The surface that this nanobody covers on the bacterial CRISPR-associated endonuclease Cas1 is a patch of β-strands and adjoining loops, rich in aromatic and aliphatic side chains with some charged ones among them.

Target sequence: MEKSIYIFSDGELRRKGNTLYFEGPAGRKYVPVENVRELLIFGEVTINKKLLDFCSQQEILLHFFNPDYALEN

Starting nanobody: QVQLQESGGGLVQPGGSLRLSCIASGRSLNDYALGWFRQVPGKERTFVSGIVWSNGKTYYVNSVKGRFTISRDRAKNTVYLQMNSLKPEDTAVYYCAALSDVSLYNYWGQGTQVTVSS

Predicted complex (target, then binder):
């Protein structure tokens, strides 16, 4: 119950039924949520309320990080 | 399989500097982010800084921004953490990690102790 998942790609995190999928440049990836405590999200990731409600129900924490903007300039 | 070897830890006075190194081997890093985590006894391992290998984007936890700098040397498959203006609260075991995108398949080094004390 103590695992973390890291998301570095840009895309969309979606709920489908009782599962999560990440849709990004490489297509759709299943997000394994069994024994997952948190997602650390570094990419530009779109989420909606259905996803937030699911993560709340599953007690999965979402952490969002911004890149170092010095690289963009 | 990615194998990670940390080095560069030690004892330093407050305000001092250390540079951690992590050499990766076993496979191409292009599908990974390499990062540093730290752990204080009795607490969970926490994210410190990371760099996405393919594009060089960097990320920092707020408590280290402006003091720590992550960088990579692609020819040597090495990631560095330059730690400046060290504080006693930075004392921890620092772990190098190779993190898979949207996956549980991550690789960890054995850790290097950093101690900041008078």
């Amino acid at each position: 119950m103590e695992k973390s998942i890291y998301i570095f790609s840009d895309g969309e995190l979606r709920r489908k039924g009782n599962t999560l999928y990440f849709e990004g440049p490489a297509g759709r990836k299943y997000v394994p949520v069994e024994n997952v405590r948190e997602l650390l999200i570094f990419g530009e990731v779109t989420i909606n309320k259905k996803l937030l409600d699911f993560c709340s129900q599953q007690e999965i924490l979402l952490h969002f990080f911004n890149p170092d903007y010095a690289l963009e300039n | 399989q990615v194998q990670l070897q940390e080095s560069g830890g030690g004892l330093v006075q407050p305000g001092g500097s250390l540079r951690l190194s992590c050499i990766a081997s076993g496979r191409s890093l292009n599908d990974y982010a390499l990062g540093w985590f730290r752990q204080v006894p009795g607490k969970e391992r926490t994210f410190v800084s990371g760099i996405v290998w393919s594009n060089g984007k960097t990320y920092y936890v707020n408590s280290v921004k402006g003091r720590f700098t992550i960088s990579r040397d692609r020819a040597k498959n090495t990631v560095y953490l330059q730690m400046n203006s060290l504080k006693p609260e930075d004392t921890a075991v620092y772990y190098c990690a190779a993190l898979s995108d949207v996956s549980l398949y991550n690789y960890w080094g054995q850790g290097t102790q950093v101690t900041v004390s008078s």

Residues are numbered sequentially along each chain, not by an antibody scheme. The binder's CDR3 pairs with the target strand carrying Y6, CDR1 meets target F8, and CDR2 and nearby framework cover target F42 and the stretch from F65 to D68. All structures and binding effects here are predicted by computation rather than measured in a laboratory. Each trial makes one or more swaps in the baseline, the best binder so far.

## Trial 1: L99F

L99 in CDR3 rests against target Y6 and F8. Swapping it for phenylalanine is predicted to destabilize the complex. The ring meets the same residues, so contacts alone do not explain the loss.

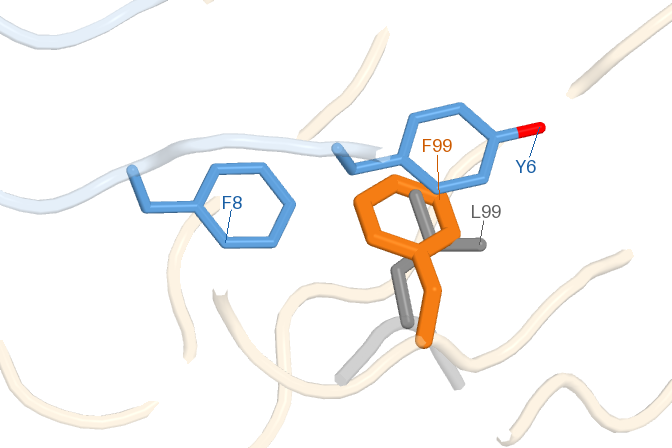
L99F beside target Y6 and F8, with the old side chain gray, the new one orange and target residues blue. In every panel, a dashed line is a polar contact in that particular model; the text follows the consensus of the predictions, so the two can differ.

## Trial 2: D101M

D101 in CDR3 lies against target F8 and hydrogen-bonds to S9 and the backbone of both. Methionine here is predicted to be damaging. It touches both residues and makes backbone hydrogen bonds, but the binder shifts and its V102 loses backbone pairing with target Y6. Aspartate may help hold the loop in register.

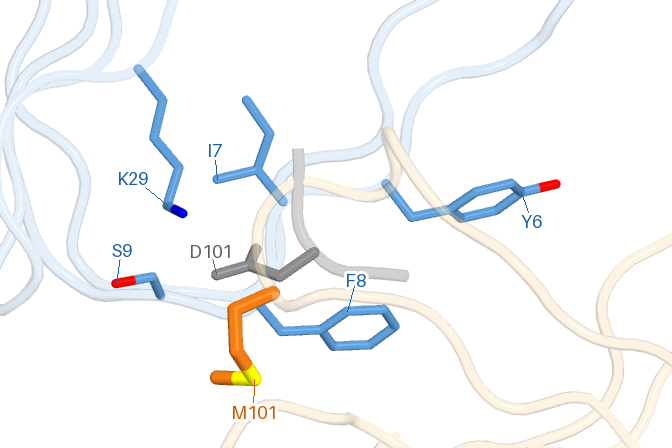
D101M with target Y6, I7, F8, S9 and K29.

## Trial 3: A33R, L34M and V52R

A33 in CDR1 and V52 in CDR2 both touch target F8, while binder L34 has no consistent target contact. Together the swaps are predicted to destabilize the complex severely. No reliable binding arrangement emerges. Long, charged arginines may fit poorly around F8, though no single swap can be blamed.

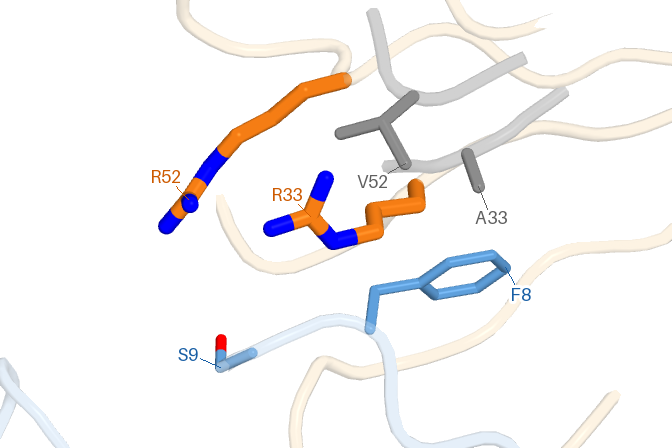
A33R and V52R near target F8 and S9.

## Trial 4: T58R

T58 in CDR2 pairs its backbone with that of target D68. Arginine is predicted to be tolerated without benefit, so the baseline stays. The hydrogen bond persists, presumably because it needs no particular side chain.

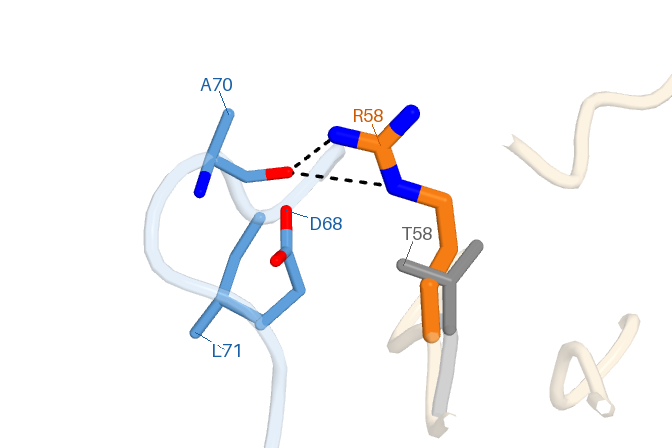
T58R with target D68, A70 and L71.

## Trial 5: N106V

N106 in CDR3 sits against target Y6. The swap to valine is predicted to be damaging. Valine only grazes the ring, suggesting that its shorter, branched shape cannot cover Y6 as asparagine does.

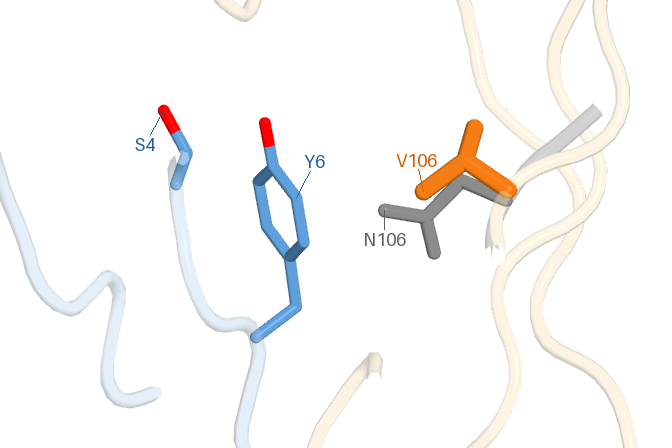
N106V near target S4 and Y6.

## Trial 6: S100I

S100 in CDR3 makes only glancing contact with target Y6. Isoleucine is predicted to stabilize the complex and enters the baseline. It brushes Y6 and F8, while binder L99 loses its F8 contact. Extra nonpolar surface near these rings may help, but the contacts offer no clear explanation.

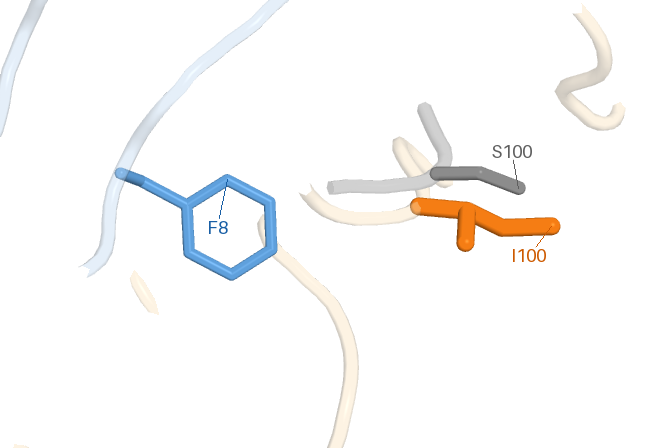
S100I beside target F8.

## Trial 7: T58I

In the new baseline, T58 pairs with the backbone of target D68 and also hydrogen-bonds to it through its hydroxyl. The swap is predicted to be advantageous and is carried forward. Only the backbone pairing remains, so no added contact accounts for the gain. Isoleucine may favor the extended conformation that such pairing needs.

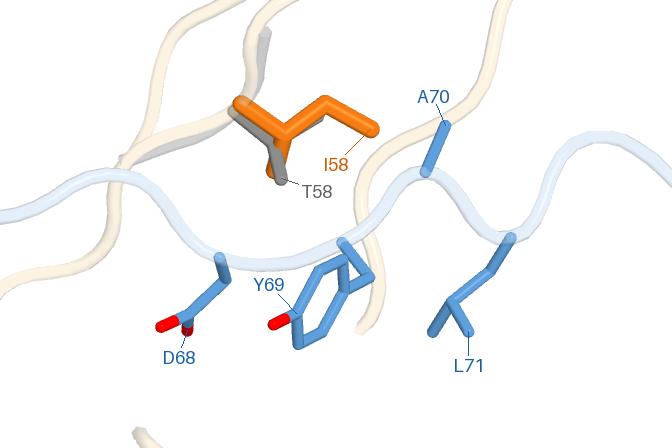
T58I with target D68, Y69, A70 and L71.

## Trial 8: Y59G

Y59 in CDR2 nestles among target F42, F65, N66 and P67 and hydrogen-bonds to the F42 backbone. Glycine is predicted to be highly damaging. It scarcely reaches F42, and binder Y60 and N106 lose their packing against target D68 and Y6, respectively. Removing the ring probably leaves a gap that loosens the wider interface.

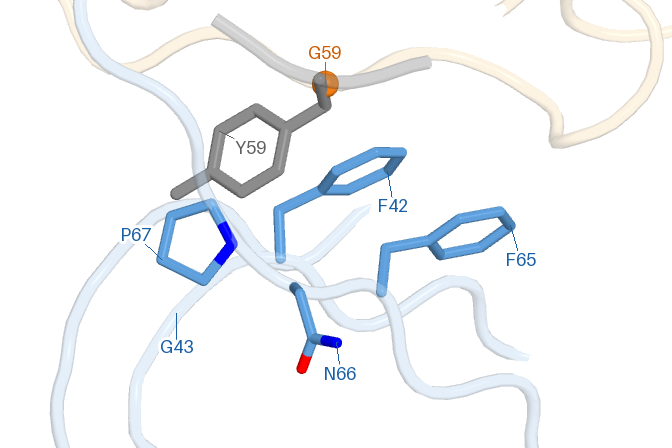
Y59G with target F42, G43, F65, N66 and P67.

## Trial 9: V52I, Y59H and L99F

Binder V52 touches target F8, Y59 fills the site between target F42 and P67, and L99 meets target Y6. This combination is predicted to destabilize the complex greatly. I52 and F99 keep those partners, but H59 retains only packing against F42. The smaller, more polar ring is a plausible cause, although L99F was also unfavorable alone.

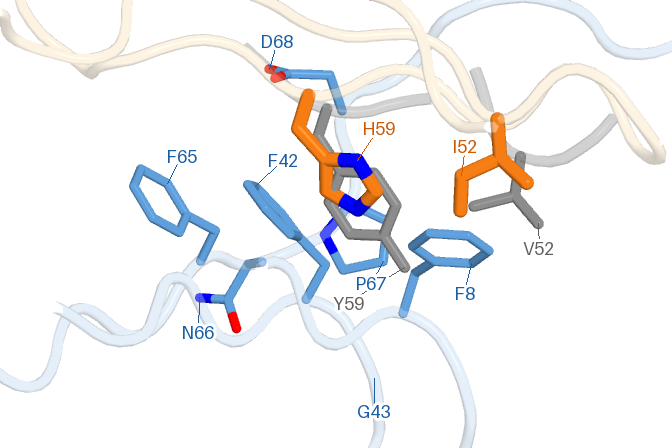
Y59H and V52I with target residues including F8, F42, F65 and P67.

## Trial 10: K57R

K57 in CDR2 has no lasting contact with the target. Arginine is predicted to be neutral and is not kept. It forms a salt bridge with target D10, whose benefit may be offset by the cost of shedding water and ordering a flexible side chain.

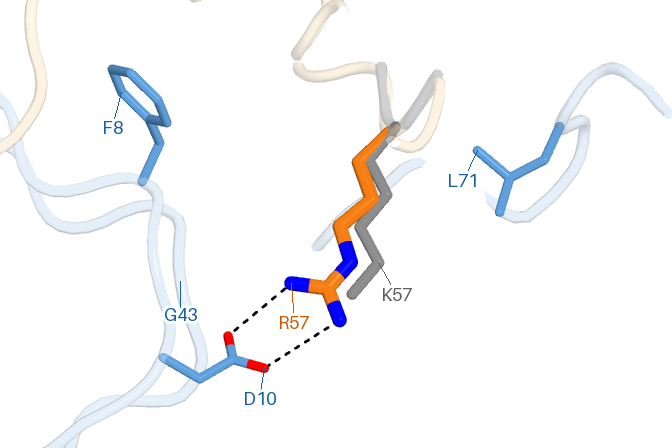
K57R with target F8, D10, G43 and L71.

## Trial 11: Y59I

Isoleucine replaces the binder tyrosine that lies against target F42, F65, N66 and P67. The swap is predicted to be severely damaging. I59 still reaches F42, F65 and P67, but loses N66 and the hydrogen bond. Hydrophobicity alone seems insufficient here, perhaps because a branched chain cannot fill the space like a broad, flat ring.

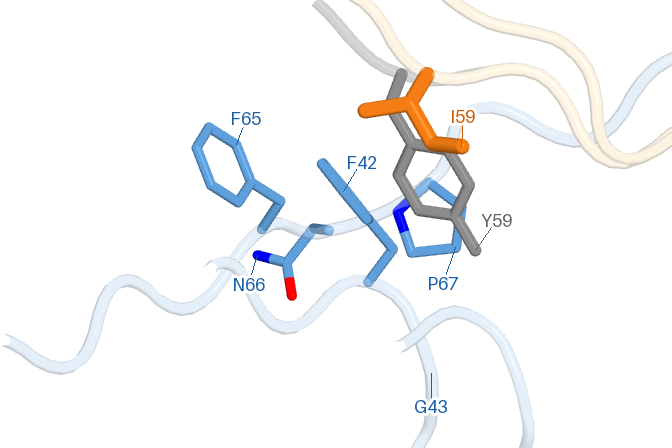
Y59I among target F42, G43, F65, N66 and P67.

## Trial 12: Y59F, D101A and S103P

Binder Y59 occupies its site by target F42. In CDR3, D101 hydrogen-bonds with target F8, S9 and K29, and S103 skims target S4, I5 and Y6. The set is predicted to destabilize the complex strongly.

F59 keeps the ring contacts without the hydrogen bond, A101 loses the aspartate's partners, and P103 meets target I5. The binder shifts, pulling its F47 off target L40 and F65. Disruption of CDR3 is a likely cause, though this trial cannot separate the swaps.

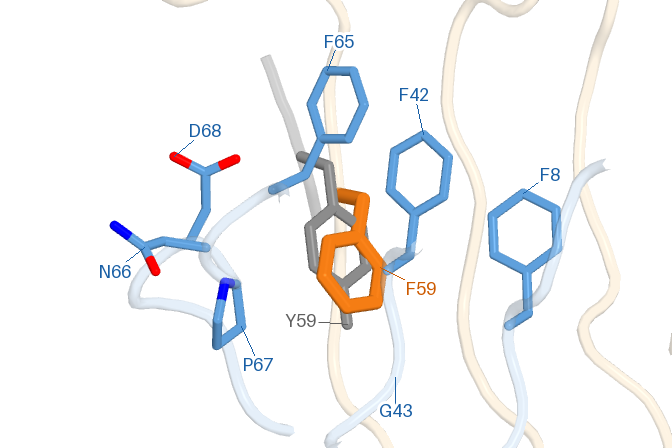
Y59F with target residues including F8, F42, F65 and P67.

## Trial 13: A33M, I58T and D101L

Binder A33 touches target F8, I58 pairs with target D68, and D101 bonds with target F8, S9 and K29. The combination is predicted to be tolerated, leaving the baseline unchanged. M33 additionally reaches target F42, T58 regains its hydroxyl bond, and L101 lies against target I7, F8, S9, F22 and K29. The new packing may compensate for losing aspartate's hydrogen bonds and undoing T58I.

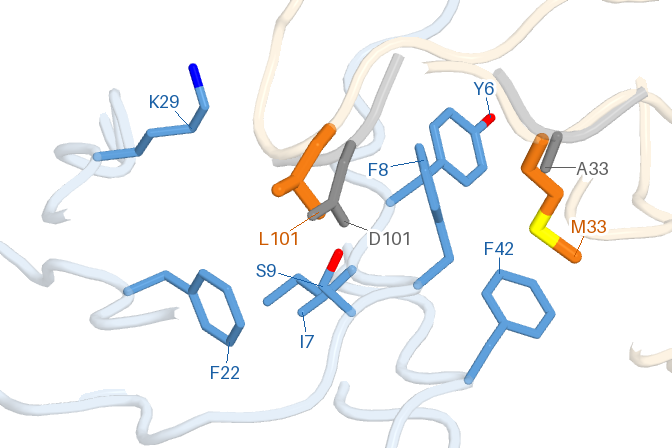
D101L and A33M with target residues including I7, F8, F22, K29 and F42.

## Trial 14: A33L, V52N and V102M

Binder A33 and V52 contact target F8, while V102 in CDR3 pairs with the target Y6 backbone and touches I7, F22 and K29. These swaps are predicted to stabilize the complex, and all join the baseline.

L33 spans target F8 and F42, and M102 keeps valine's contacts while adding target V31. N52 hardly meets F8, and binder D101 loses its bond to the target S9 backbone. Fuller hydrophobic packing probably outweighs these losses, but the credit belongs to the set.

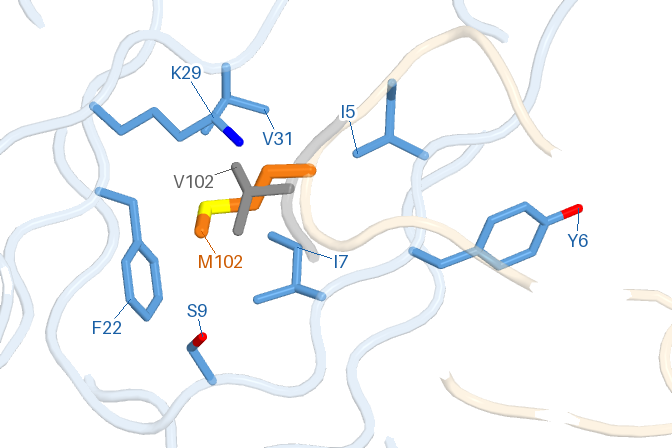
V102M with target residues including Y6, I7, F22, K29 and V31.

## Trial 15: Y59F

Binder Y59 still hydrogen-bonds to the target F42 backbone and contacts F42, F65, N66 and P67. Phenylalanine alone is predicted to be tolerated, with no gain, so tyrosine stays. The hydrogen bond goes but the packing survives, suggesting that the ring matters more than the hydroxyl. This also points toward the CDR3 swaps in trial 12, although the baseline there was different.

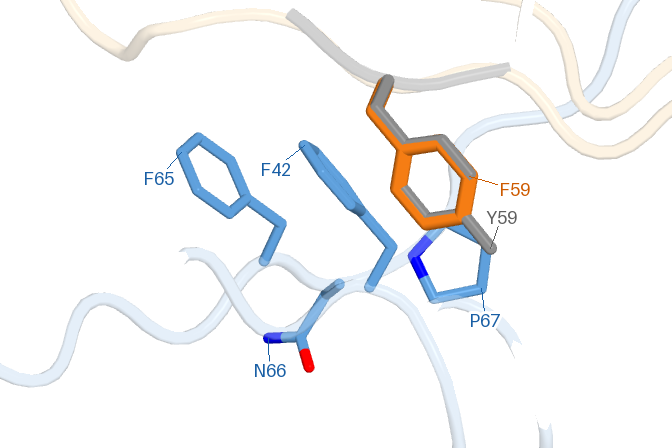
Y59F among target F42, F65, N66 and P67.

## Trial 16: D31L

D31 in CDR1 is only just in reach of target F8. Leucine is predicted to make little difference and is not adopted. Its contact is equally faint, so it probably buries little nonpolar surface.

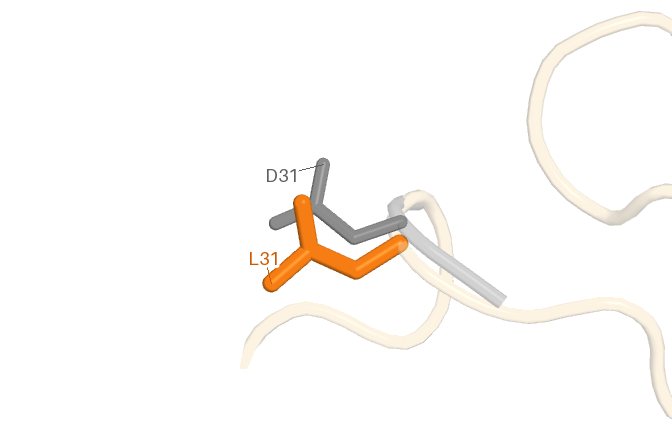
D31L, with no target residue close enough to be drawn.

## What the target wants from a binder

The best design carries A33L, V52N, T58I, S100I and V102M. It is predicted to form a much more stable complex than the starting nanobody, with a confidently modelled interface.

Final sequence: QVQLQESGGGLVQPGGSLRLSCIASGRSLNDYLLGWFRQVPGKERTFVSGINWSNGKIYYVNSVKGRFTISRDRAKNTVYLQMNSLKPEDTAVYYCAALIDMSLYNYWGQGTQVTVSS

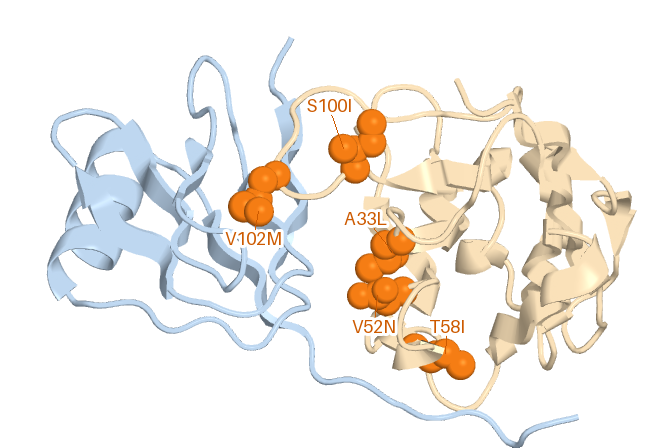
The final complex, with the target pale blue, the binder pale orange and side chains that differ from the start as orange spheres.

The predictions favor a broad aromatic ring, tyrosine or phenylalanine, at binder position 59, against target F42, F65, N66 and P67. They also favor keeping the backbone pairing of binder 58 with target D68 and of binder 102 with target Y6. Around these anchors, nonpolar side chains fit well: isoleucine at 58 and 100, and leucine at 33 with methionine at 102, a pair tested only alongside N52. Binder F37, F47 and L104 supply further packing but were never varied.

The predictions also favor retaining binder L99 and N106 against target Y6, and D101 beside target F8 and S9, although leucine at 101 is tolerated in one combination. They disfavor glycine or isoleucine at 59, phenylalanine at 99, methionine at 101 and valine at 106, as well as the sets containing H59, arginines at 33 and 52, or A101 with P103. An extra salt bridge from position 57 or a hydrophobic residue at peripheral position 31 is expected to add little.